Student: The target is a bacterial gamma-butyrobetaine hydroxylase-like N-terminal domain-containing protein.

Target sequence: MEYHVPKLITRNSQSELKIIWNDGKECLYSLRELRALCMCALCRHEITGERLVKIENIPEDINLTNIEIVGNYALSFTWTDNHSTGIYSYDYLRSLCKVSK

Starting binder: GLLILIIIGENGYDLLSDELKKLRKKAKKKSFKKFKKDRKLQRALRYAMLKQEKEKNGNSEDIEIELIAEKDDPEDDNEKNFRLTFKIEIYEKQ

Predicted starting complex, target first:
């Protein structure tokens, strides 16, 4: 079984999150898109799975004020809109990674 | 304000300078309880991390280093398998 664990996590002033994974893969995430993909009950209907947050309602300048490591499996983000209930597993973050050239 | 947030966890060992690798090895020989009491070693780890970051960025910015130690079993203060994480915050000078 392949484990995905971050080696390095950076957030820069350009509203991007960068994760370098233990296998060397580099993933770039738009913070606005990442905020829209929050899986907490406020952002995704717990029964239907429908997203309750739409990207057009997320500020273009949304950013992170904090990142916390949760156990050995996830990150918790605190956002500039004061949203802090989202926990993103490493597997989820890896699944959201788009191949960059 | 905060420009850059960097987190280097346990799996980022190869990102550490040789000085940091040696200090981390020394820390990992201790139990969690003994490490938490060793303020000199904790300061040495933070200063070595600061030195590494200043070599990358120069002295144009304020850099803060937080060293986080966490154990897997909160009831076992003698556990030797604790995790070390560096949290690096880079701010605009004011």
């Amino acid at each position: 079984m392949e484990y995905h664990v971050p080696k390095l996590i950076t957030r820069n002033s350009q509203s991007e999150l960068k994760i370098i994974w233990n296998d060397g893969k580099e993933c770039l995430y738009s913070l606005r898109e990442l905020r829209a993909l929050c899986m907490c009950a406020l952002c995704r209907h717990e029964i239907t799975g429908e997203r309750l947050v739409k990207i057009e309602n997320i500020p273009e300048d949304i950013n992170l004020t904090n990142i916390e490591i949760v156990g050995n499996y996830a990150l918790s983000f605190t956002w500039t809109d004061n949203h802090s209930t989202g926990i993103y597993s490493y597997d989820y973050l890896r699944s959201l990674c788009k191949v960059s050239k | 304000g905060l420009l850059i947030l960097i987190i280097i966890g346990e799996n980022g060992y190869d990102l550490l300078s040789d000085e940091l690798k040696k200090l981390r090895k020394k820390a990992k020989k201790k139990s969690f309880k003994k490490f938490k009491k060793d303020r000199k070693l904790q300061r040495a780890l933070r200063y070595a991390m600061l030195k590494q970051e200043k070599e990358k960025n120069g002295n144009s910015e304020d850099i803060e280093i937080e060293l986080i130690a966490e154990k897997d079993d909160p009831e076992d203060d003698n556990e030797k398998n604790f995790r070390l994480t560096f949290k690096i915050e880079i701010y605009e000078k004011q």

Tutor: However plausible they seem, the structures and binding effects here are all predicted, not measured.

Student: What does I7F/G9Q do? In the binder's first strand, I7 pairs backbones with target I9 and packs against target I67; loop residue G9 grazes target K7.

Tutor: It ranks far worse than the start, which remains the current lead. No reliable pose emerges. The ring may fit poorly against target I67, but either swap could be responsible.

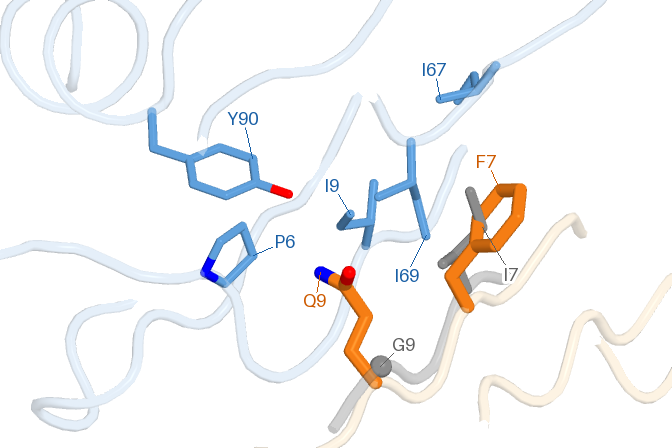
I7F/G9Q near target I9, I67 and I69, with old side chains gray, new ones orange and target residues blue. In every panel, a dashed line is a polar contact in that particular model; some don't hold up in repeat predictions, and the text doesn't count them.

Student: And L3S/R83S? First-strand L3 makes backbone hydrogen bonds to target R11 and S13, while third-strand R83 brushes target G71.

Tutor: The ranking is essentially unchanged, so neither is kept. S3 retains those bonds, and S83 has no lasting contact. Position 3 seems to work through its backbone, which serine supplies too.

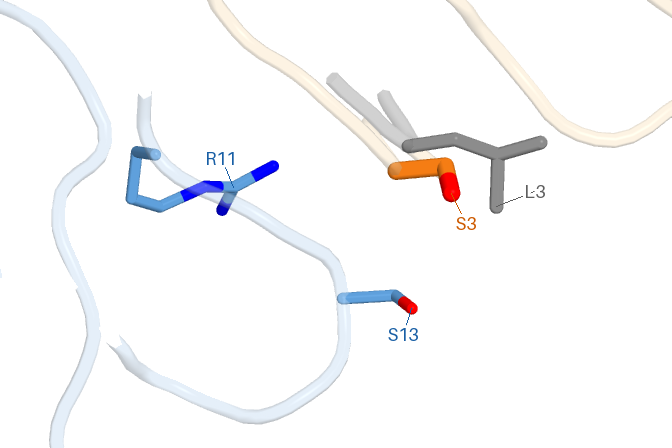
L3S beside target R11 and S13.

Student: What about I7R/G12Y? I7 rests against target I67, and loop residue G12 only skims target K7.

Tutor: This variant is far less likely to bind, by the model, and cannot be placed confidently. Burying arginine's charge could be costly, as could replacing a flexible glycine with a bulky ring.

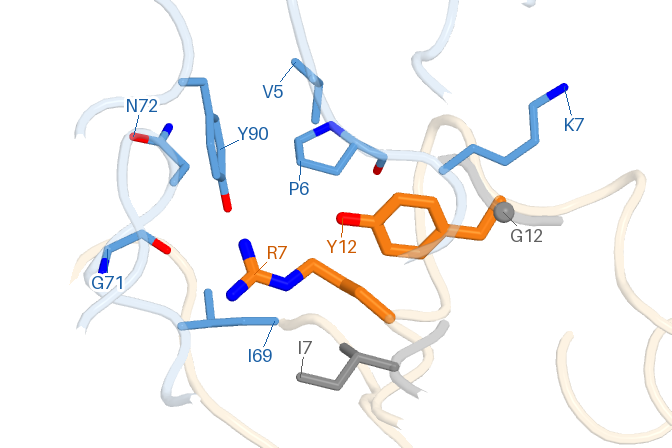
I7R/G12Y overlaid on the earlier pose, near target K7, I69 and Y90.

Student: D14P/L15V changes a binder loop, where D14 forms a salt bridge with target K7 and L15 packs against target K7 and L8. What happens?

Tutor: It underperforms heavily in silico, with no dependable pose. Proline removes the charge and restricts the backbone, while valine has less reach; either might loosen this patch.

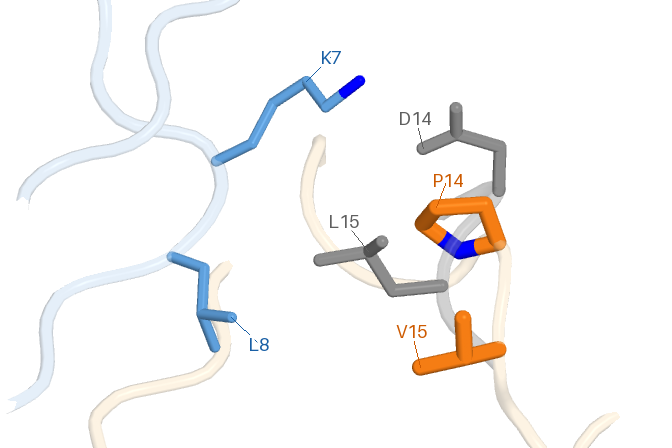
D14P/L15V beside target K7 and L8.

Student: How does I7Y/K87H fare? I7 contacts target I67, and third-strand K87 hydrogen-bonds to target N66.

Tutor: It is a much poorer predicted binder, and its placement is uncertain. Tyrosine may be too large, or histidine too short to replace lysine's bond.

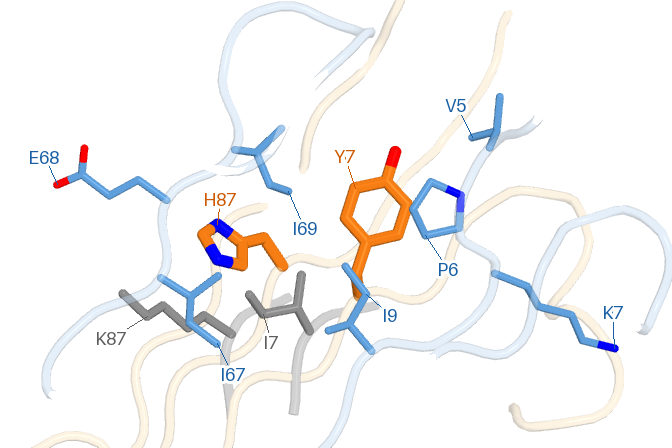
I7Y/K87H near target I9, I67 and E68.

Student: And L5M/K51R? First-strand L5 pairs backbones with target R11 and packs against target I67; K51, in the third helix, has no stable target contact.

Tutor: The modelled interface improves greatly, making this the current lead. M5 keeps leucine's contacts and also reaches target N66. Binder L2 gains packing against target R11, while I6 loses its packing against target T10. Methionine's flexible reach is a plausible cause, since R51 stays off the interface, but the swaps are not tested separately.

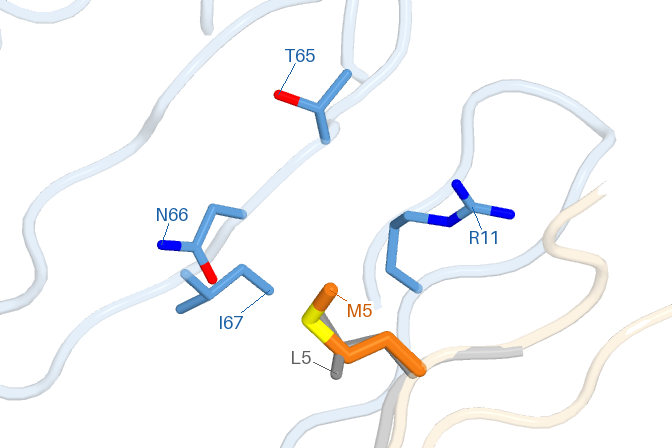
L5M among target R11, T65, N66 and I67.

Student: What comes of M5L/L15Y? M5 lies against target N66 and I67, and L15 against target K7 and L8.

Tutor: It ranks far below the current lead, without a trustworthy pose. The starting design docks with leucine at position 5, so I suspect tyrosine crowds the loop, though losing methionine may contribute.

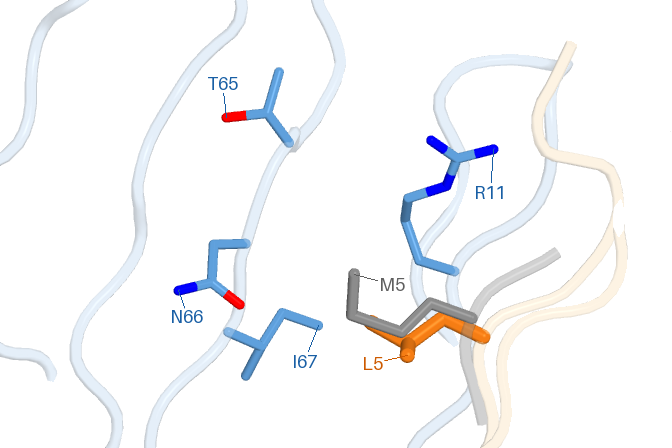
M5L overlaid on the earlier pose, near target R11, N66 and I67.

Student: What about L2E/M5E? Loop residue L2 has packing and a backbone bond with target R11; M5 touches target R11, N66 and I67.

Tutor: The modelled interface deteriorates sharply. E2 keeps only the backbone bond, E5 trades methionine's contacts for target L8 and T10, and binder L3 loses its pairing with target S13. The strand appears to shift, though which swap drives that is unclear.

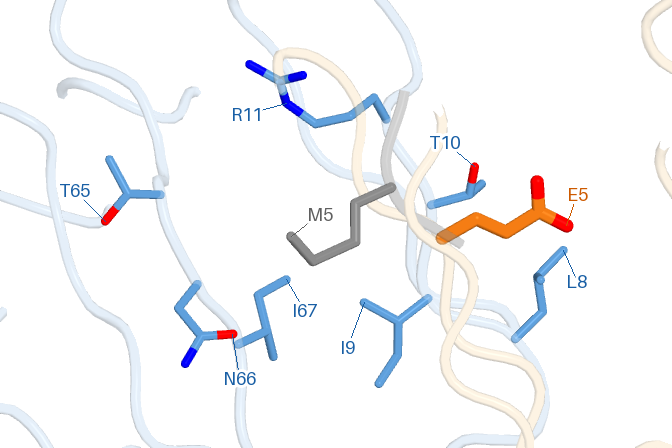
M5E with target L8, T10, R11 and I67.

Student: And L3M/R83F? L3 bonds through its backbone to target R11 and S13, and R83 now hydrogen-bonds to the backbone of target G71.

Tutor: This variant ranks worse. M3 keeps its bonds, F83 packs against target N72, and binder I8 loses contact with target L8. Phenylalanine cannot supply arginine's hydrogen bond, but R83S is tolerated in the starting design, so that is a tentative explanation.

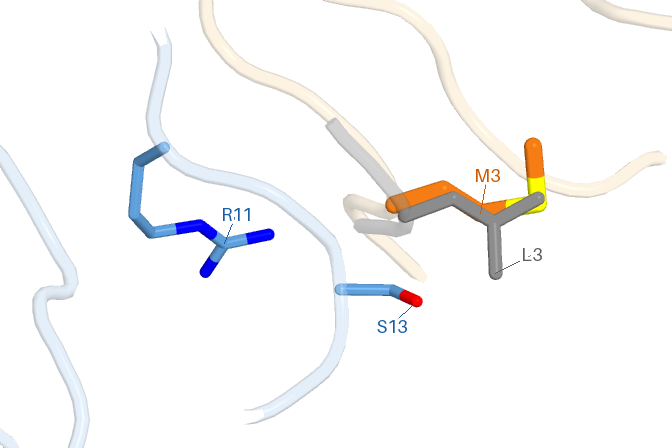
L3M beside target R11 and S13.

Student: How about M5E/E75D? M5 sits against target N66 and I67, whereas loop residue E75 has no regular target partner.

Tutor: By the model, binding becomes much less likely. There is no reliable pose to explain why, although position 5 is the one at the interface.

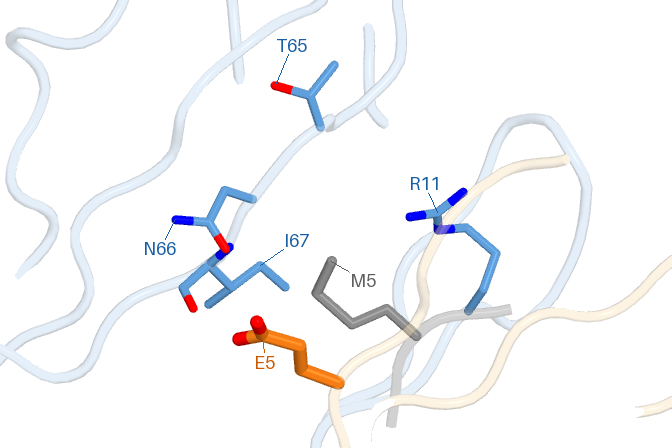
M5E near target R11, N66 and I67.

Student: M5E/R46K pairs that same methionine swap with one in the third helix, where R46 is off the interface. What results?

Tutor: It underperforms the current lead by a wide margin in silico. E5 packs against target T10 instead of pairing with target R11. Binder L2 loses its packing and L3 its backbone bonds, suggesting that this end of the strand slips.

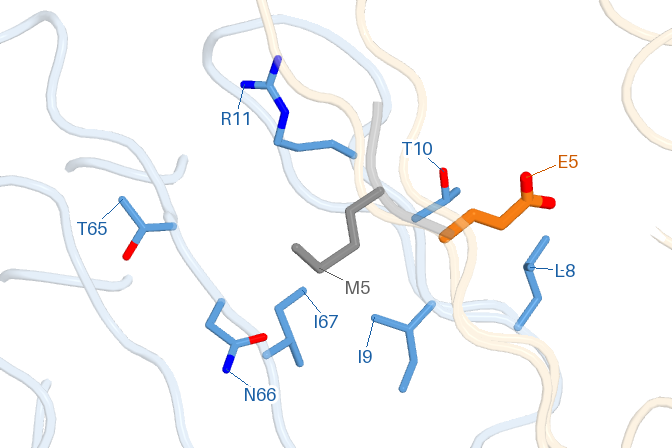
M5E with target T10, R11 and I67.

Student: What of L3M/G12S? L3 has backbone bonds to target R11 and S13, and G12 lightly touches target K7.

Tutor: It ranks far worse and finds no convincing pose. M3 keeps those bonds in an earlier variant, so suspicion leans toward G12S; the loop may need a shape that glycine adopts easily.

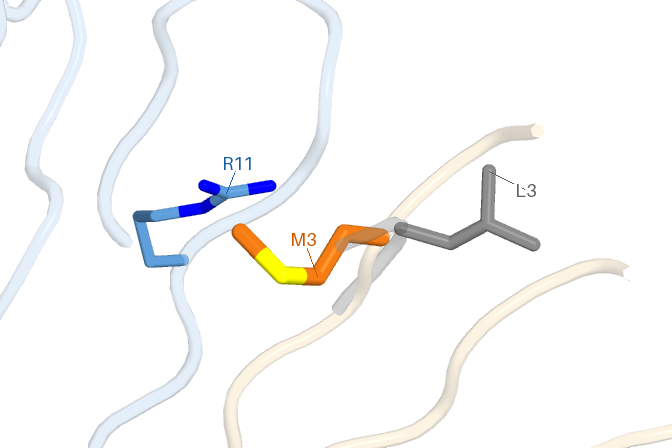
L3M overlaid on the earlier pose, beside target R11.

Student: And L2S/D14N? L2 contacts target R11, while D14 pairs its charge with target K7.

Tutor: This is a far poorer predicted binder. S2 merely grazes target Q14, and binder N14 hardly reaches target K7. Asparagine resembles aspartate but is neutral, so the lost salt bridge probably matters, perhaps alongside the lost contacts at position 2.

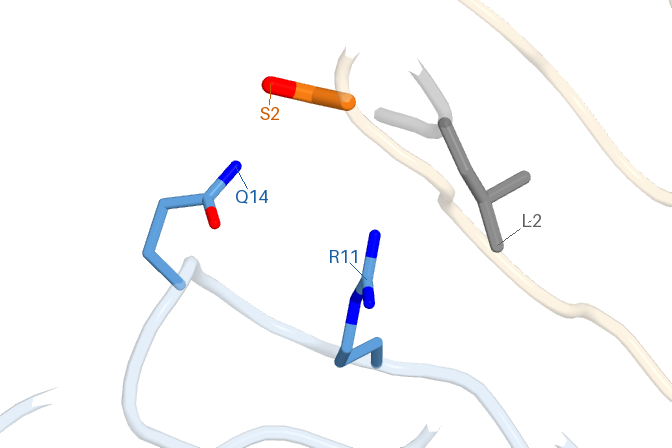
L2S near target R11 and Q14.

Student: What does M5E/K30L do? M5 pairs with target R11 and packs against target N66 and I67; loop residue K30 has no lasting target contact.

Tutor: It outperforms the current lead in silico and replaces it. E5 keeps the backbone pairing and turns to target R11 for packing and a salt bridge. Binder I4 and I6 gain packing against target T10, while L2 and L3 lose their hold on target R11. Opposite charges plausibly help, yet M5E ranks far worse with other partners, and L30 stays off the interface. The contacts do not explain that difference.

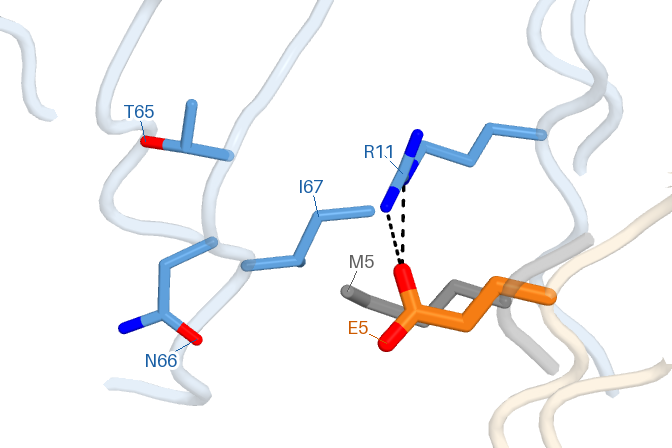
M5E among target R11, T65, N66 and I67.

Student: How does I6V/N11D do? First-strand I6 packs against target L8 and T10, and binder loop residue N11 against target V5.

Tutor: It ranks far below the new lead, with no credible placement. Valine may leave a packing gap, or aspartate's charge may sit poorly beside nonpolar target V5.

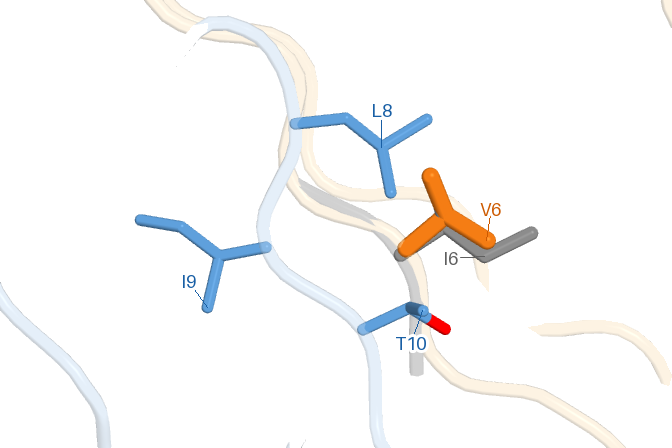
I6V beside target L8, I9 and T10.

Student: And L2Q/G12Q? L2 now only brushes target R11 and S13, as G12 does target K7.

Tutor: The model finds this variant much less likely to bind and settles on no pose. Such faint contacts explain little; the loop's shape may again depend on glycine.

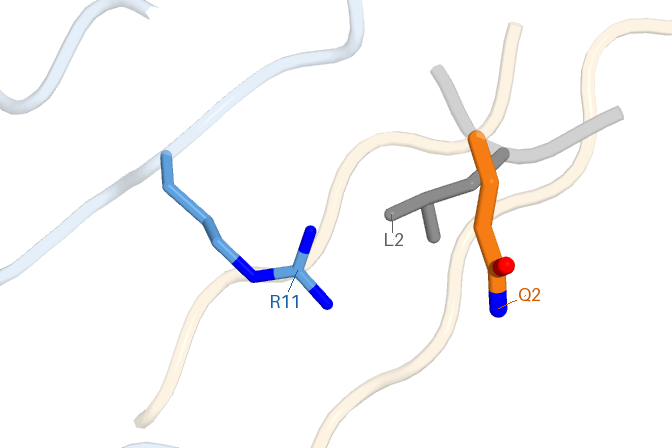
L2Q overlaid on the earlier pose, beside target R11.

Student: What about L3I/I7T? L3 skims target R11, N12 and S13; I7 pairs with target I9 and packs against target I67.

Tutor: The modelled interface deteriorates severely, and the binder docks differently. I3 pairs backbones with target K7 and I9 and packs against target L8, while T7 has no stable contact. Shifting a strand-favoring isoleucine along the sequence may encourage another alignment.

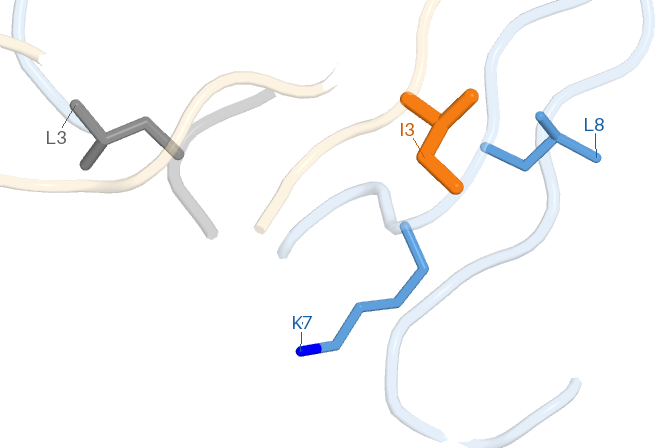
L3I near target K7 and L8, with the old binder overlaid on the new pose.

Student: How about G12N/K87Y? G12 grazes target K7, and K87 hydrogen-bonds to target N66 and the backbone of target I67.

Tutor: It is a much poorer predicted binder, lacking a reliable pose. Tyrosine may be unable to reproduce lysine's bonds, and even turn-friendly asparagine may not substitute for glycine.

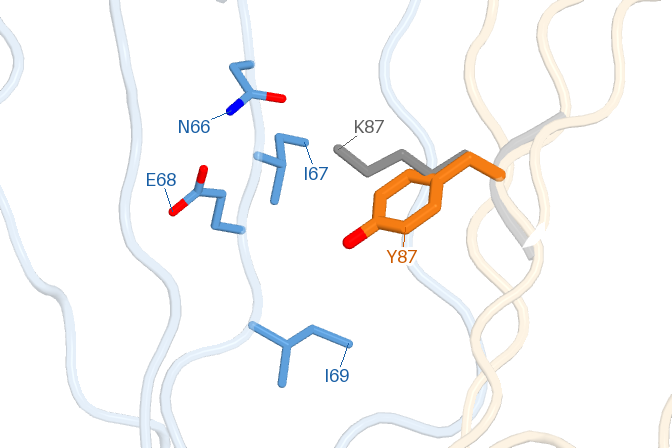
K87Y overlaid on the earlier pose, near target N66, I67, E68 and I69.

Student: And I8F/D14K? First-strand I8 packs against target L8, and D14 forms the salt bridge with target K7.

Tutor: It underperforms greatly in silico, and its docking is unresolved. Lysine would be expected to repel target K7, while phenylalanine might crowd target L8.

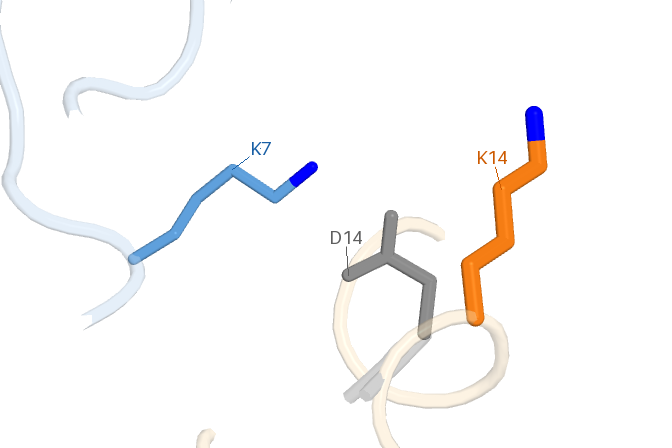
D14K overlaid on the earlier pose, beside target K7.

Student: Which design comes out best overall?

Tutor: The one carrying L5E/K30L/K51R relative to the start. It ranks far better than the starting design, and its interface is confidently predicted.

Final sequence: GLLIEIIIGENGYDLLSDELKKLRKKAKKLSFKKFKKDRKLQRALRYAMLRQEKEKNGNSEDIEIELIAEKDDPEDDNEKNFRLTFKIEIYEKQ

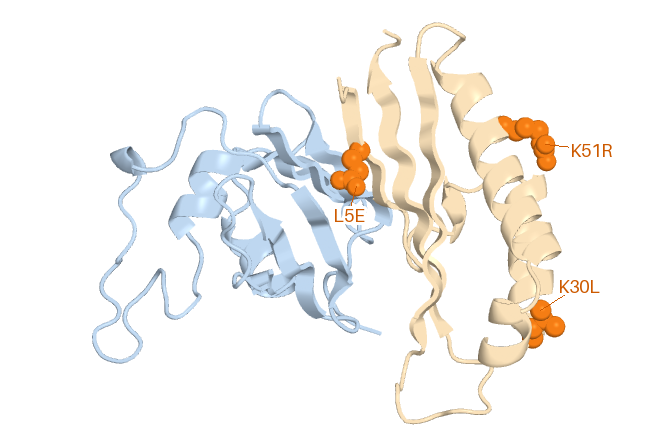
The whole final complex, with the target pale blue, the binder pale orange and side chains that differ from the start as orange spheres.

Student: So what does this target want from a binder?

Tutor: The predictions favor a strand that pairs with the target's own, joining binder positions 5 and 7 to the backbones of target R11 and I9. Isoleucines supply the packing: I4 and I6 against target T10, I6 and I8 against target L8, and I7 against target I67. Position 5 can use methionine against target N66 and I67, or glutamate against target R11, though glutamate is favored only alongside K30L among these variants.

In the following loop, they favor N11 beside target V5, glycine at 12, negatively charged D14 facing target K7, and L15 against target K7 and L8. Binder K87 adds a long hydrogen-bond donor for target N66 and I67.

They discourage aromatic, charged or polar replacements for I7, replacing G12, L15 or K87, and removing or reversing the charge of D14. Because every variant carries paired swaps, each of these preferences remains an inference.